# A minibinder against the chaperone DnaJ, mutant by mutant

The surface that this binder covered on DnaJ, a chaperone protein from Oceanospirillaceae, was largely helical, with aliphatic and aromatic side chains set among charged ones. The binder, a minibinder of 64 residues, met it with two helices and the loop between them. All structures and binding effects described here came from computation rather than measurement.

Target sequence: MRNPLIGPILSILRDHPQGVGEFYILKNLREQVPELHHLADDPNLQLFRQHFLIMNALYQLQTNLWQEESLTLSINAMHIRLMANHDRSISSSQDVSDSVDAKLAAYYLDWSEYEKTSEDDVMRLLDSFYNGINNLDNKAAALEILHIDNKNPTKEEIKRQYRKLAHQAHPDRGGDTEQFISLRQAYECLIY

Starting binder, the first working design: MNPEEFFEMLVNQLNEYMKKLIKEYGDEYSPEEIMQAYLESRFSAAITAIFYADPMEDRRRRSQ

The two are predicted to dock like this:
Amino acid sequence: MRNPLIGPILSILRDHPQGVGEFYILKNLREQVPELHHLADDPNLQLFRQHFLIMNALYQLQTNLWQEESLTLSINAMHIRLMANHDRSISSSQDVSDSVDAKLAAYYLDWSEYEKTSEDDVMRLLDSFYNGINNLDNKAAALEILHIDNKNPTKEEIKRQYRKLAHQAHPDRGGDTEQFISLRQAYECLIY
Amino acid sequence: MNPEEFFEMLVNQLNEYMKKLIKEYGDEYSPEEIMQAYLESRFSAAITAIFYADPMEDRRRRSQ
């Protein structure tokens, strides 16, 4: 499957040699690539597919740029950056990190993973990560922050309540930034 | 590092990233847009954590 995002993403990265986060890439691509708005009916699955397409393009670029341009593409969703191979700064302190990077490339380059991932798979993916660090004492505080009286709410109840409160707390609508962060942290504790 | 410590490190990185997004883009974007940025980074972190926590679980096993 050809990825139409490769050219546009390379252009963005060349224009920002300091690096950008995936959010900036997606924001710019939504203006250039209308197809990104129609990848799924479910918003979380749509966002996963948008994420997957960006990461797929990044890993394809990584291979091509290394081979053809002697450039290293550092891929971290929070900071994506082109750099010269001999100027590559590796802050990895772990050999396990290098092994994980190879598995990530194999995952995102495999189009069958894109096609087979369902709405439920997306939710399980997020849930399995969070359950590895879950702290039961933090759940009571998180429920209070989200104004949820049910001690065992469904994931949909948590999501609905978070979106409601986050709309009111966003700094763009005069909300308090610290309140917005607190709501996000409570959501993270309960949903993931 | 054990998987729990690794997960905690990733969560801390995501929280700092979220603060940066709000500081830099909070005047321009809705709460849904900021949440989408968080979820994008969360997908990457979750997949990373799976491969870190269970290197014997290959992505190919999930195709069965």
């Amino acid at each position: 499957m050809r990825n139409p995002l490769i050219g546009p993403i390379l252009s963005i990265l060349r224009d920002h040699p300091q690096g950008v986060g995936e959010f900036y890439i997606l924001k710019n691509l939504r203006e250039q690539v209308p197809e990104l708005h129609h990848l799924a009916d479910d918003p979380n699955l749509q966002l996963f597919r948008q994420h997957f397409l960006i990461m797929n393009a990044l890993y394809q670029l990584q291979t091509n740029l290394w081979q053809e341009e002697s450039l290293t593409l550092s891929i971290n969703a929070m900071h994506i950056r082109l750099m010269a191979n001999h100027d590559r700064s590796i802050s990895s302190s772990q050999d396990v990190s290098d092994s994980v990077d190879a598995k990530l490339a194999a995952y995102y380059l495999d189009w069958s993973e894109y096609e087979k991932t369902s709405e439920d798979d997306v939710m399980r993916l997020l849930d399995s990560f969070y359950n590895g660090i879950n702290n039961l004492d933090n759940k009571a505080a998180a429920l209070e922050i989200l104004h949820i009286d049910n001690k065992n709410p469904t994931k949909e109840e948590i999501k609905r309540q978070y979106r409601k409160l986050a709309h009111q707390a966003h700094p763009d609508r005069g909300g308090d930034t610290e309140q917005f962060i607190s709501l996000r942290q409570a959501y993270e504790c309960l949903i993931y | 590092m054990n998987p729990e410590e690794f997960f905690e490190m990733l969560v801390n990185q995501l929280n700092e990233y979220m603060k940066k997004l709000i500081k830099e883009y909070g005047d321009e974007y809705s709460p849904e847009e900021i949440m989408q940025a968080y979820l994008e980074s969360r997908f990457s972190a979750a997949i990373t954590a799976i491969f870190y926590a269970d290197p014997m679980e290959d992505r190919r096993r999930r195709s069965q």

## 1. Positions 47 and 62

At first look, asparagine in place of Ile47, with threonine in place of Arg62, seemed to hurt predicted binding. On the binder's second helix, Ile47 had rested against the target's Tyr107, Tyr108 and Leu125, while Arg62 had formed a salt bridge with target Glu113. The mutant could not be placed reliably. A polar amide probably suited the hydrophobic site poorly, but either mutation could have been responsible.

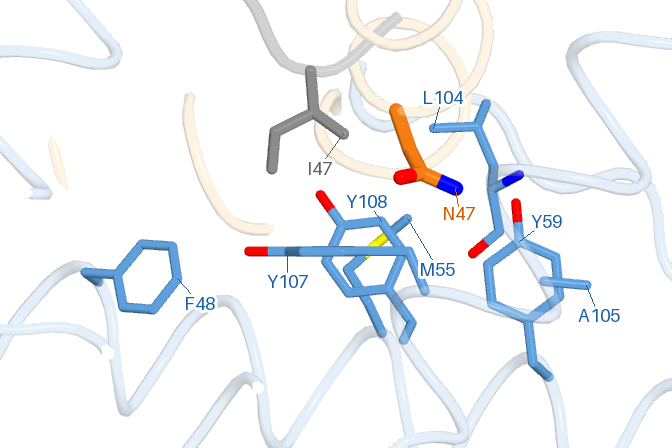
Asparagine in place of Ile47, overlaid on the earlier pose near target Tyr107 and Tyr108, with the old side chain gray, the new orange and the target's residues blue. Throughout, dashed lines are the polar contacts of just the one model drawn; the text counts only contacts that most of the models share.

## 2. Position 51

Aspartate in place of Phe51 made predicted binding weaker. The ring had lain against the target's Lys103, Leu104 and Tyr107, and the mutant had no dependable pose. A short carboxylate, costly to strip of water, was presumably a poor substitute for that nonpolar surface.

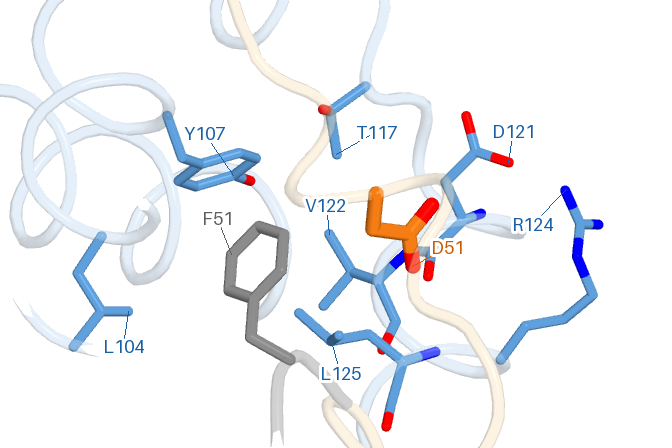
Aspartate in place of Phe51, overlaid on the earlier pose near target Leu104 and Tyr107.

## 3. Positions 41 and 43

For this binder, methionine in place of Ser41, with arginine in place of Phe43, hindered modelled binding. Ser41 had only grazed target Ala77 and Met78, whereas Phe43 had nestled among target Leu47, Phe48, His51, Val122 and Leu126. Burying a charge there was the likelier cost, although the pose was uncertain and neither mutation was tested alone.

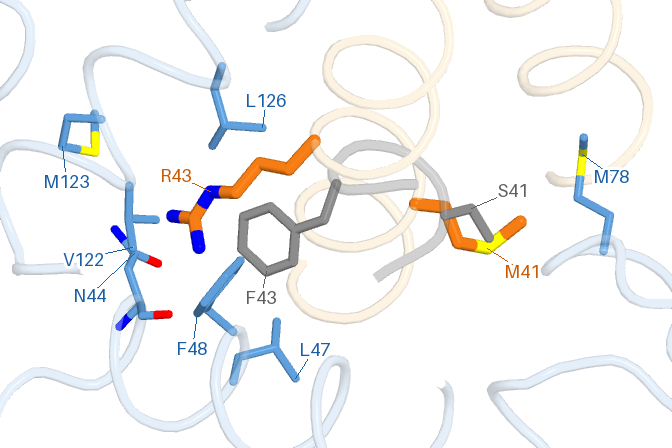
Arginine in place of Phe43 and methionine in place of Ser41, overlaid on the earlier pose near target Leu47, Phe48 and Met78.

## 4. Position 55

Valine in place of Pro55 seemed to help predicted binding greatly. Proline had just brushed the target's Lys103; valine settled against it and against target Val96, Ser99 and Val100. The pose shifted, bringing binder Met56 and Arg59 onto target Val96 while some contacts elsewhere lapsed. Valine probably fitted this patch better, and restored a backbone amide hydrogen that could steady the second helix. This mutant became the working design.

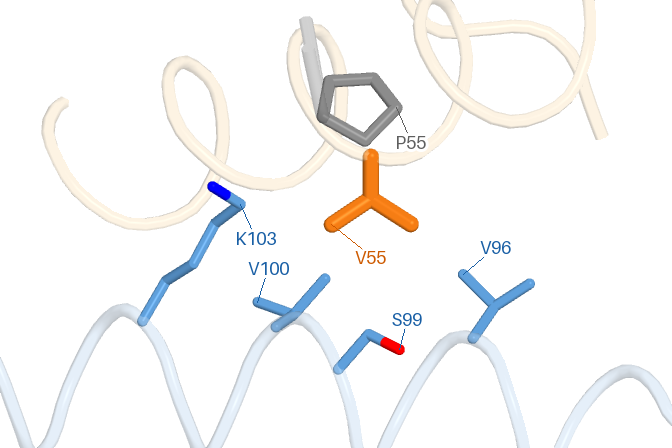
Valine in place of Pro55, with target Val96, Ser99, Val100 and Lys103.

## 5. Position 55

Leucine in place of Val55 made computed binding weaker. It kept the target's Val96 and Ser99 but lost Val100 and Lys103. Both side chains being hydrophobic, the difference suggested that the patch preferred the compact shape of valine, which was retained.

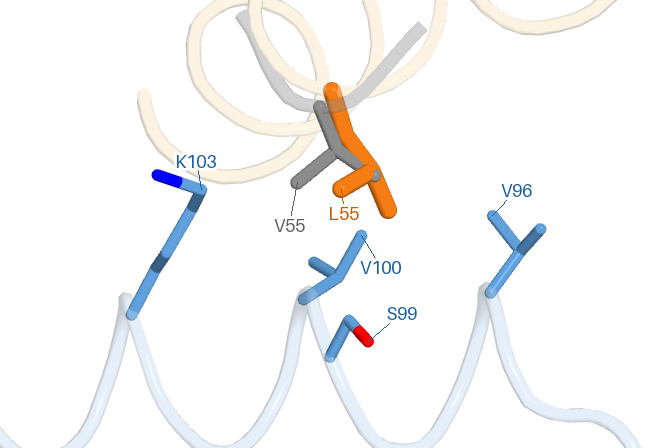
Leucine in place of Val55, with target Val96, Ser99, Val100 and Lys103.

## 6. Positions 4 and 52

For this binder, arginine in place of Glu4, with glutamate in place of Tyr52, severely hindered predicted binding. Glu4, on the first helix, had lacked a steady partner, and arginine scarcely reached target Leu136. Tyr52 had covered target Val96 and Val100; glutamate kept only Val100, and binder Met56 also left Val96. Charge beside these valines plausibly did the harm, though the mutations were not separated.

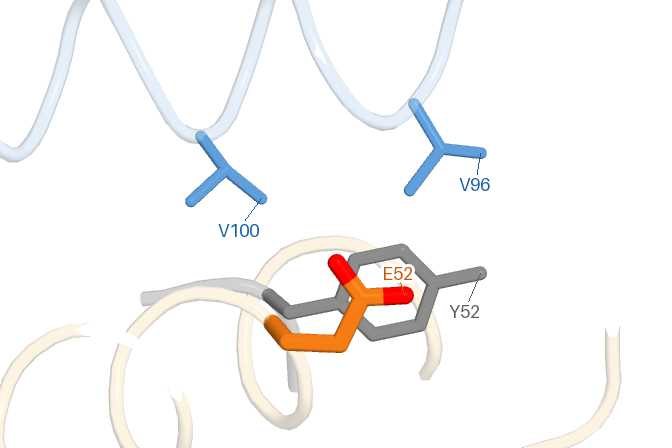
Glutamate in place of Tyr52, with target Val96 and Val100.

## 7. Positions 25 and 43

Phenylalanine in place of Tyr25, with asparagine in place of Phe43, seemed to hurt modelled binding badly. Tyr25, on the first helix, had made no lasting contact, while Phe43 had filled the target's pocket around Phe48, Val122 and Leu125. No trustworthy pose emerged. Suspicion fell on the small, polar asparagine, though the pairing prevented firm attribution.

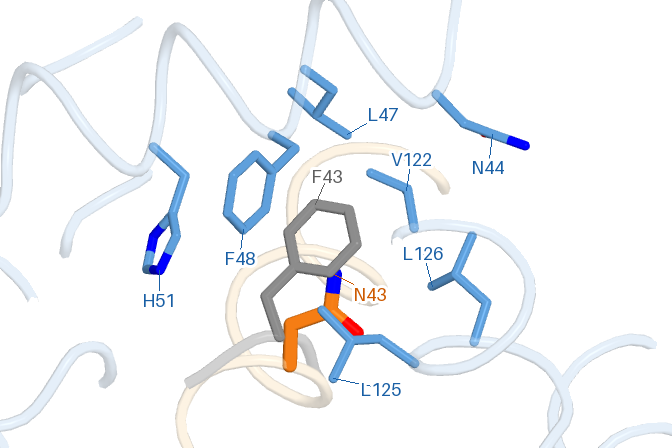
Asparagine in place of Phe43, overlaid on the earlier pose near target Phe48, Val122 and Leu125.

## 8. Position 38

Valine in place of Tyr38 made predicted binding weaker. Tyrosine had lightly touched the target's Arg184, and valine found no stable partner. Binder Glu33 lost its salt bridge to target Lys27, yet the first helix gained contacts with target Phe129 and Glu178. These mixed changes gave no clear explanation.

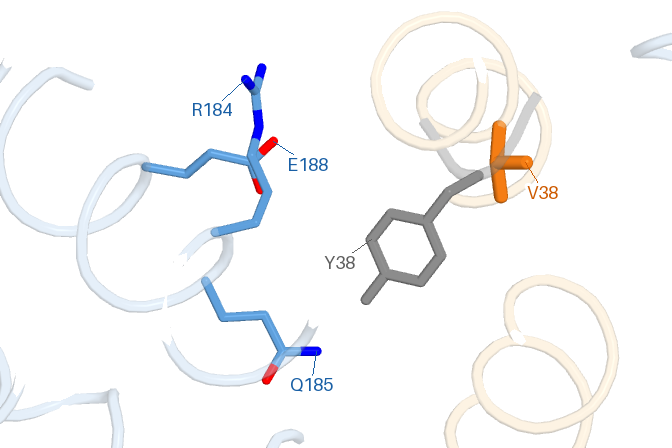
Valine in place of Tyr38, with target Arg184, Gln185 and Glu188.

## 9. Positions 29 and 43

For this binder, arginine in place of Tyr29, with methionine in place of Phe43, greatly hindered computed binding. Tyr29, in the loop, had leaned on the target's Phe23 and Lys27, and Phe43 had occupied the hydrophobic pocket. The mutant's placement was uncertain. Flexible methionine may have filled the pocket less well than a ring, but losing the tyrosine could also have mattered.

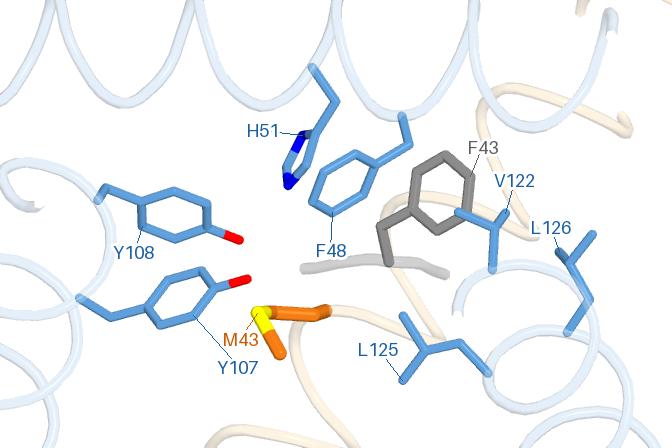
Methionine in place of Phe43, with target Phe48, His51, Val122 and Leu126.

## 10. Position 32

On a quick reading, serine in place of Glu32 seemed to hurt predicted binding. Neither side chain, early in the second helix, engaged the target steadily. Binder Val11 and Ile22 even gained contacts with target Phe129 and Thr177, respectively, so the interface left the decline unexplained.

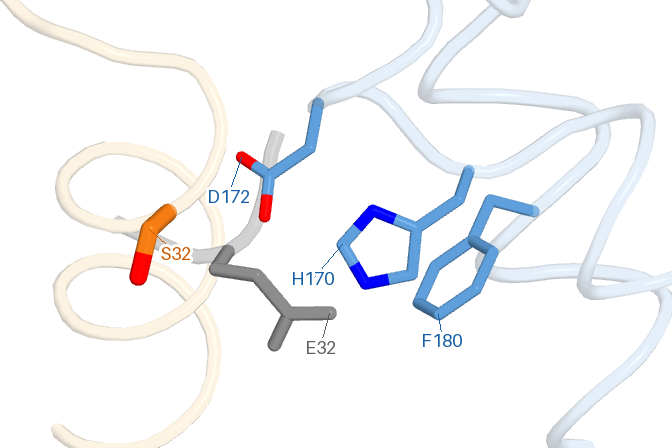
Serine in place of Glu32, with target His170, Asp172 and Phe180.

## 11. Position 40

Leucine in place of Glu40 made predicted binding stronger. The glutamate had touched the target's Leu47 and Glu22, bringing negative charges close together. Leucine kept both neighbours and added target Phe23, Leu26 and His51, so it probably relieved repulsion while burying more nonpolar surface. It joined Val55 in the working design.

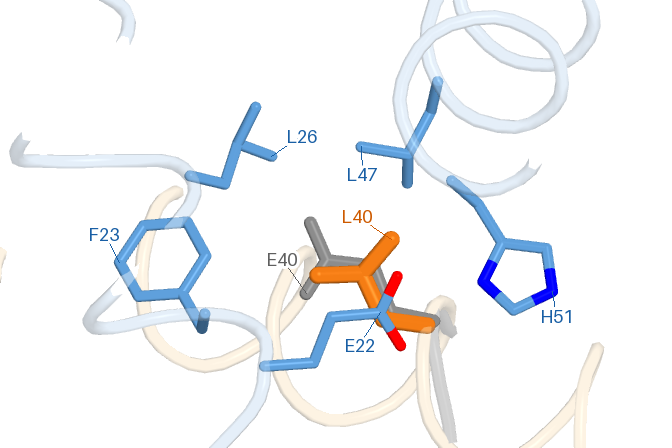
Leucine in place of Glu40, with target Glu22, Phe23, Leu26, Leu47 and His51.

## 12. Position 37

For this binder, leucine in place of Ala37 hindered modelled binding. Like alanine, it met only the target's Phe23. Binder Lys19 gained a salt bridge to target Glu178, but binder Val11 parted from target Ile133, and binder Pro31 from target Pro171 and Phe180. The extra bulk may have nudged the binder out of position.

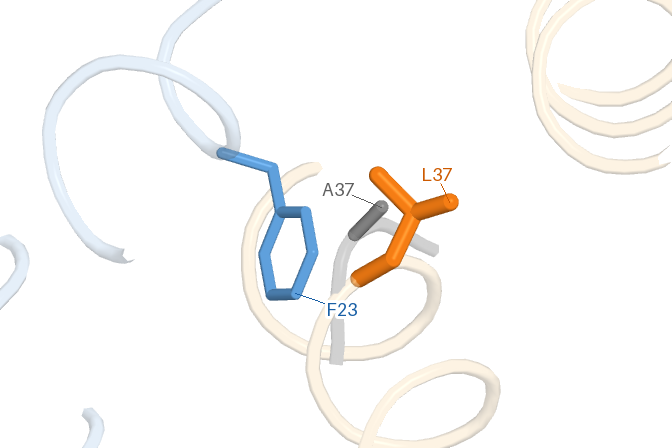
Leucine in place of Ala37, with target Phe23.

## 13. Position 38

Threonine in place of Tyr38 seemed binding-neutral in the prediction. In this working design, tyrosine had hydrogen-bonded to the target's Tyr130 and Glu188 and lain against Gln185; threonine made no persistent contact. Those bonds apparently added little, and the contacts did not explain why similarly shaped valine had fared worse in the earlier background. Tyrosine stayed.

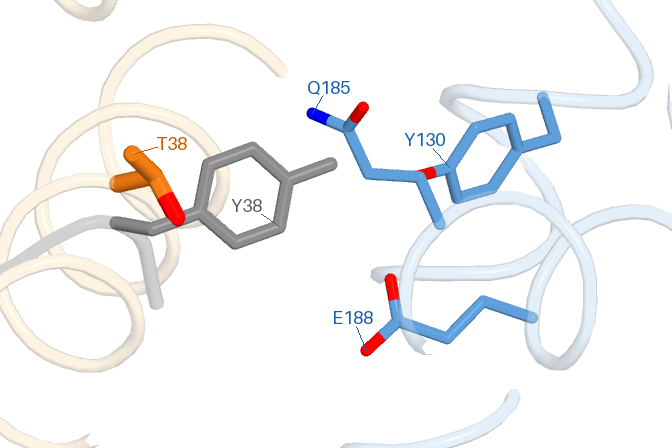
Threonine in place of Tyr38, with target Tyr130, Gln185 and Glu188.

## 14. Position 51

Leucine in place of Phe51 made predicted binding essentially no different. It held the target's Lys103 and Leu104 while giving up Tyr107. Set beside the aspartate mutant, this suggested that nonpolar character mattered more here than aromaticity. Phenylalanine was kept.

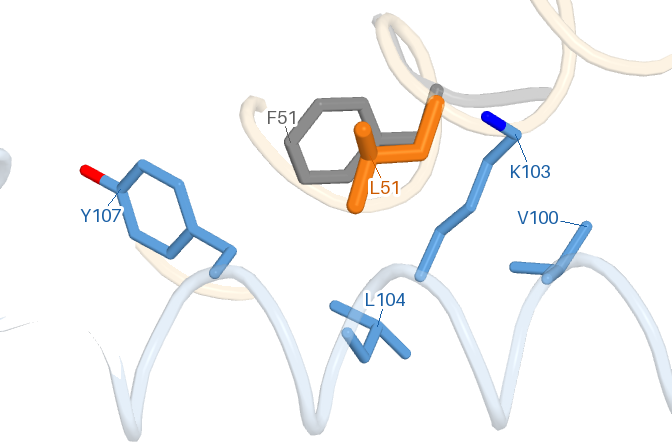
Leucine in place of Phe51, with target Lys103, Leu104 and Tyr107.

## 15. Position 48

For this binder, serine in place of Thr48 was computed to be roughly binding-neutral. Both merely skimmed the target's Val100 and Leu104, so threonine's extra methyl group probably contributed little. The mutation was not adopted.

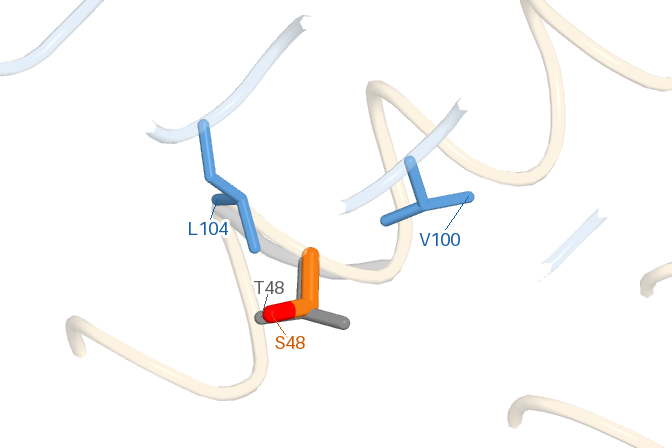
Serine in place of Thr48, with target Val100 and Leu104.

## 16. Position 59

Lysine in place of Arg59 seemed neutral for predicted binding. Near the end of the second helix, either long, positive side chain lay against the target's Val96, presumably through its aliphatic stem. Arginine remained.

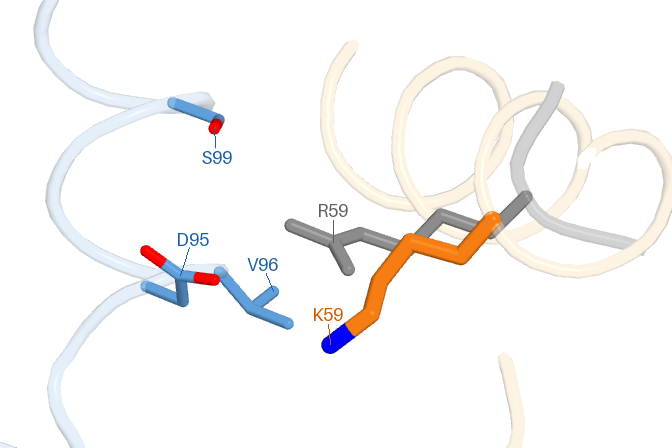
Lysine in place of Arg59, with target Asp95, Val96 and Ser99.

## 17. Positions 42 and 54

Valine in place of Arg42, with glutamate in place of Asp54, made predicted binding stronger. Arginine had touched the target's Leu126, Phe129 and Tyr130, hydrogen-bonded to the Leu126 backbone and formed a salt bridge with target Glu188; valine kept only Phe129. Glutamate, a methylene longer than aspartate, turned a glancing contact with target Lys103 into a salt bridge. Binder Glu4 also paired with target Lys139, while binder Pro31 and Glu32 lost contacts. The new ion pairs may have outweighed the losses, but neither mutation could be credited alone. Both were carried forward.

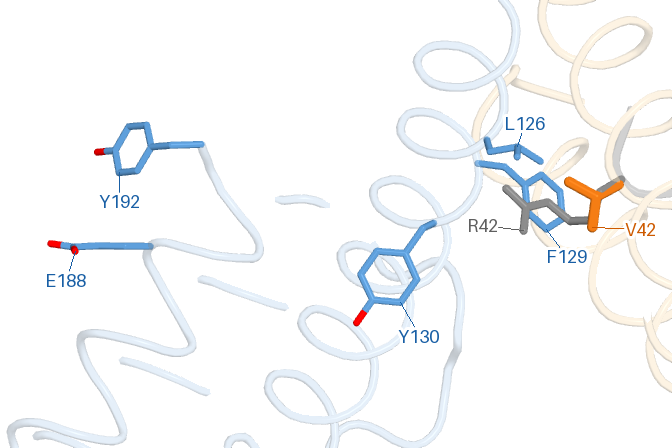
Valine in place of Arg42, with target Leu126, Phe129, Tyr130 and Glu188.

## What the target asked of a binder

The best design combined Leu40, Val42, Glu54 and Val55. It ranked far above the start in predicted binding, and its interface was modelled with confidence.

Final sequence: MNPEEFFEMLVNQLNEYMKKLIKEYGDEYSPEEIMQAYLLSVFSAAITAIFYAEVMEDRRRRSQ

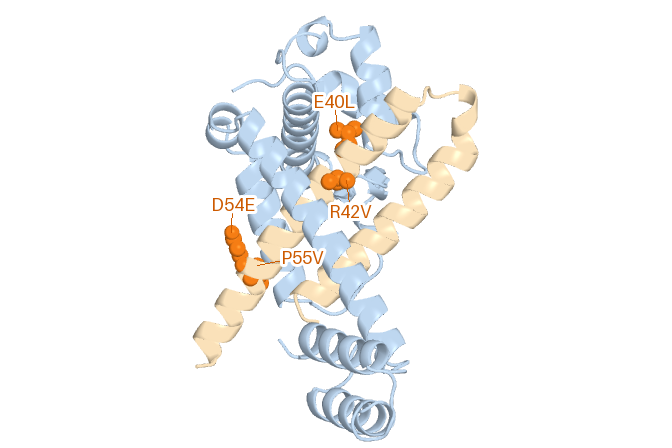
The whole final complex, with the target pale blue, the binder pale orange and the side chains that differ from the start as orange spheres.

The predictions favoured a nonpolar face along the binder's second helix. Single mutations supported compact valine at 55, against target Val96 and Val100; leucine at 40, beside target Glu22 and Phe23; and phenylalanine or leucine at 51, against target Leu104. Paired mutations argued, less firmly, for keeping binder Phe43 in its pocket, along with aliphatic Ile47 and aromatic Tyr29 and Tyr52. They also favoured valine at 42, on target Phe129, together with glutamate at 54, within reach of target Lys103.

The predictions tolerated conservative changes at binder positions 48 and 59, but disfavoured an acid at 40 or 51, the bulk of leucine at 37 or 55, and mutants carrying charged or small polar residues at 43, 47 or 52. Serine at 32 and valine at 38 also fared worse, for reasons the contacts did not reveal.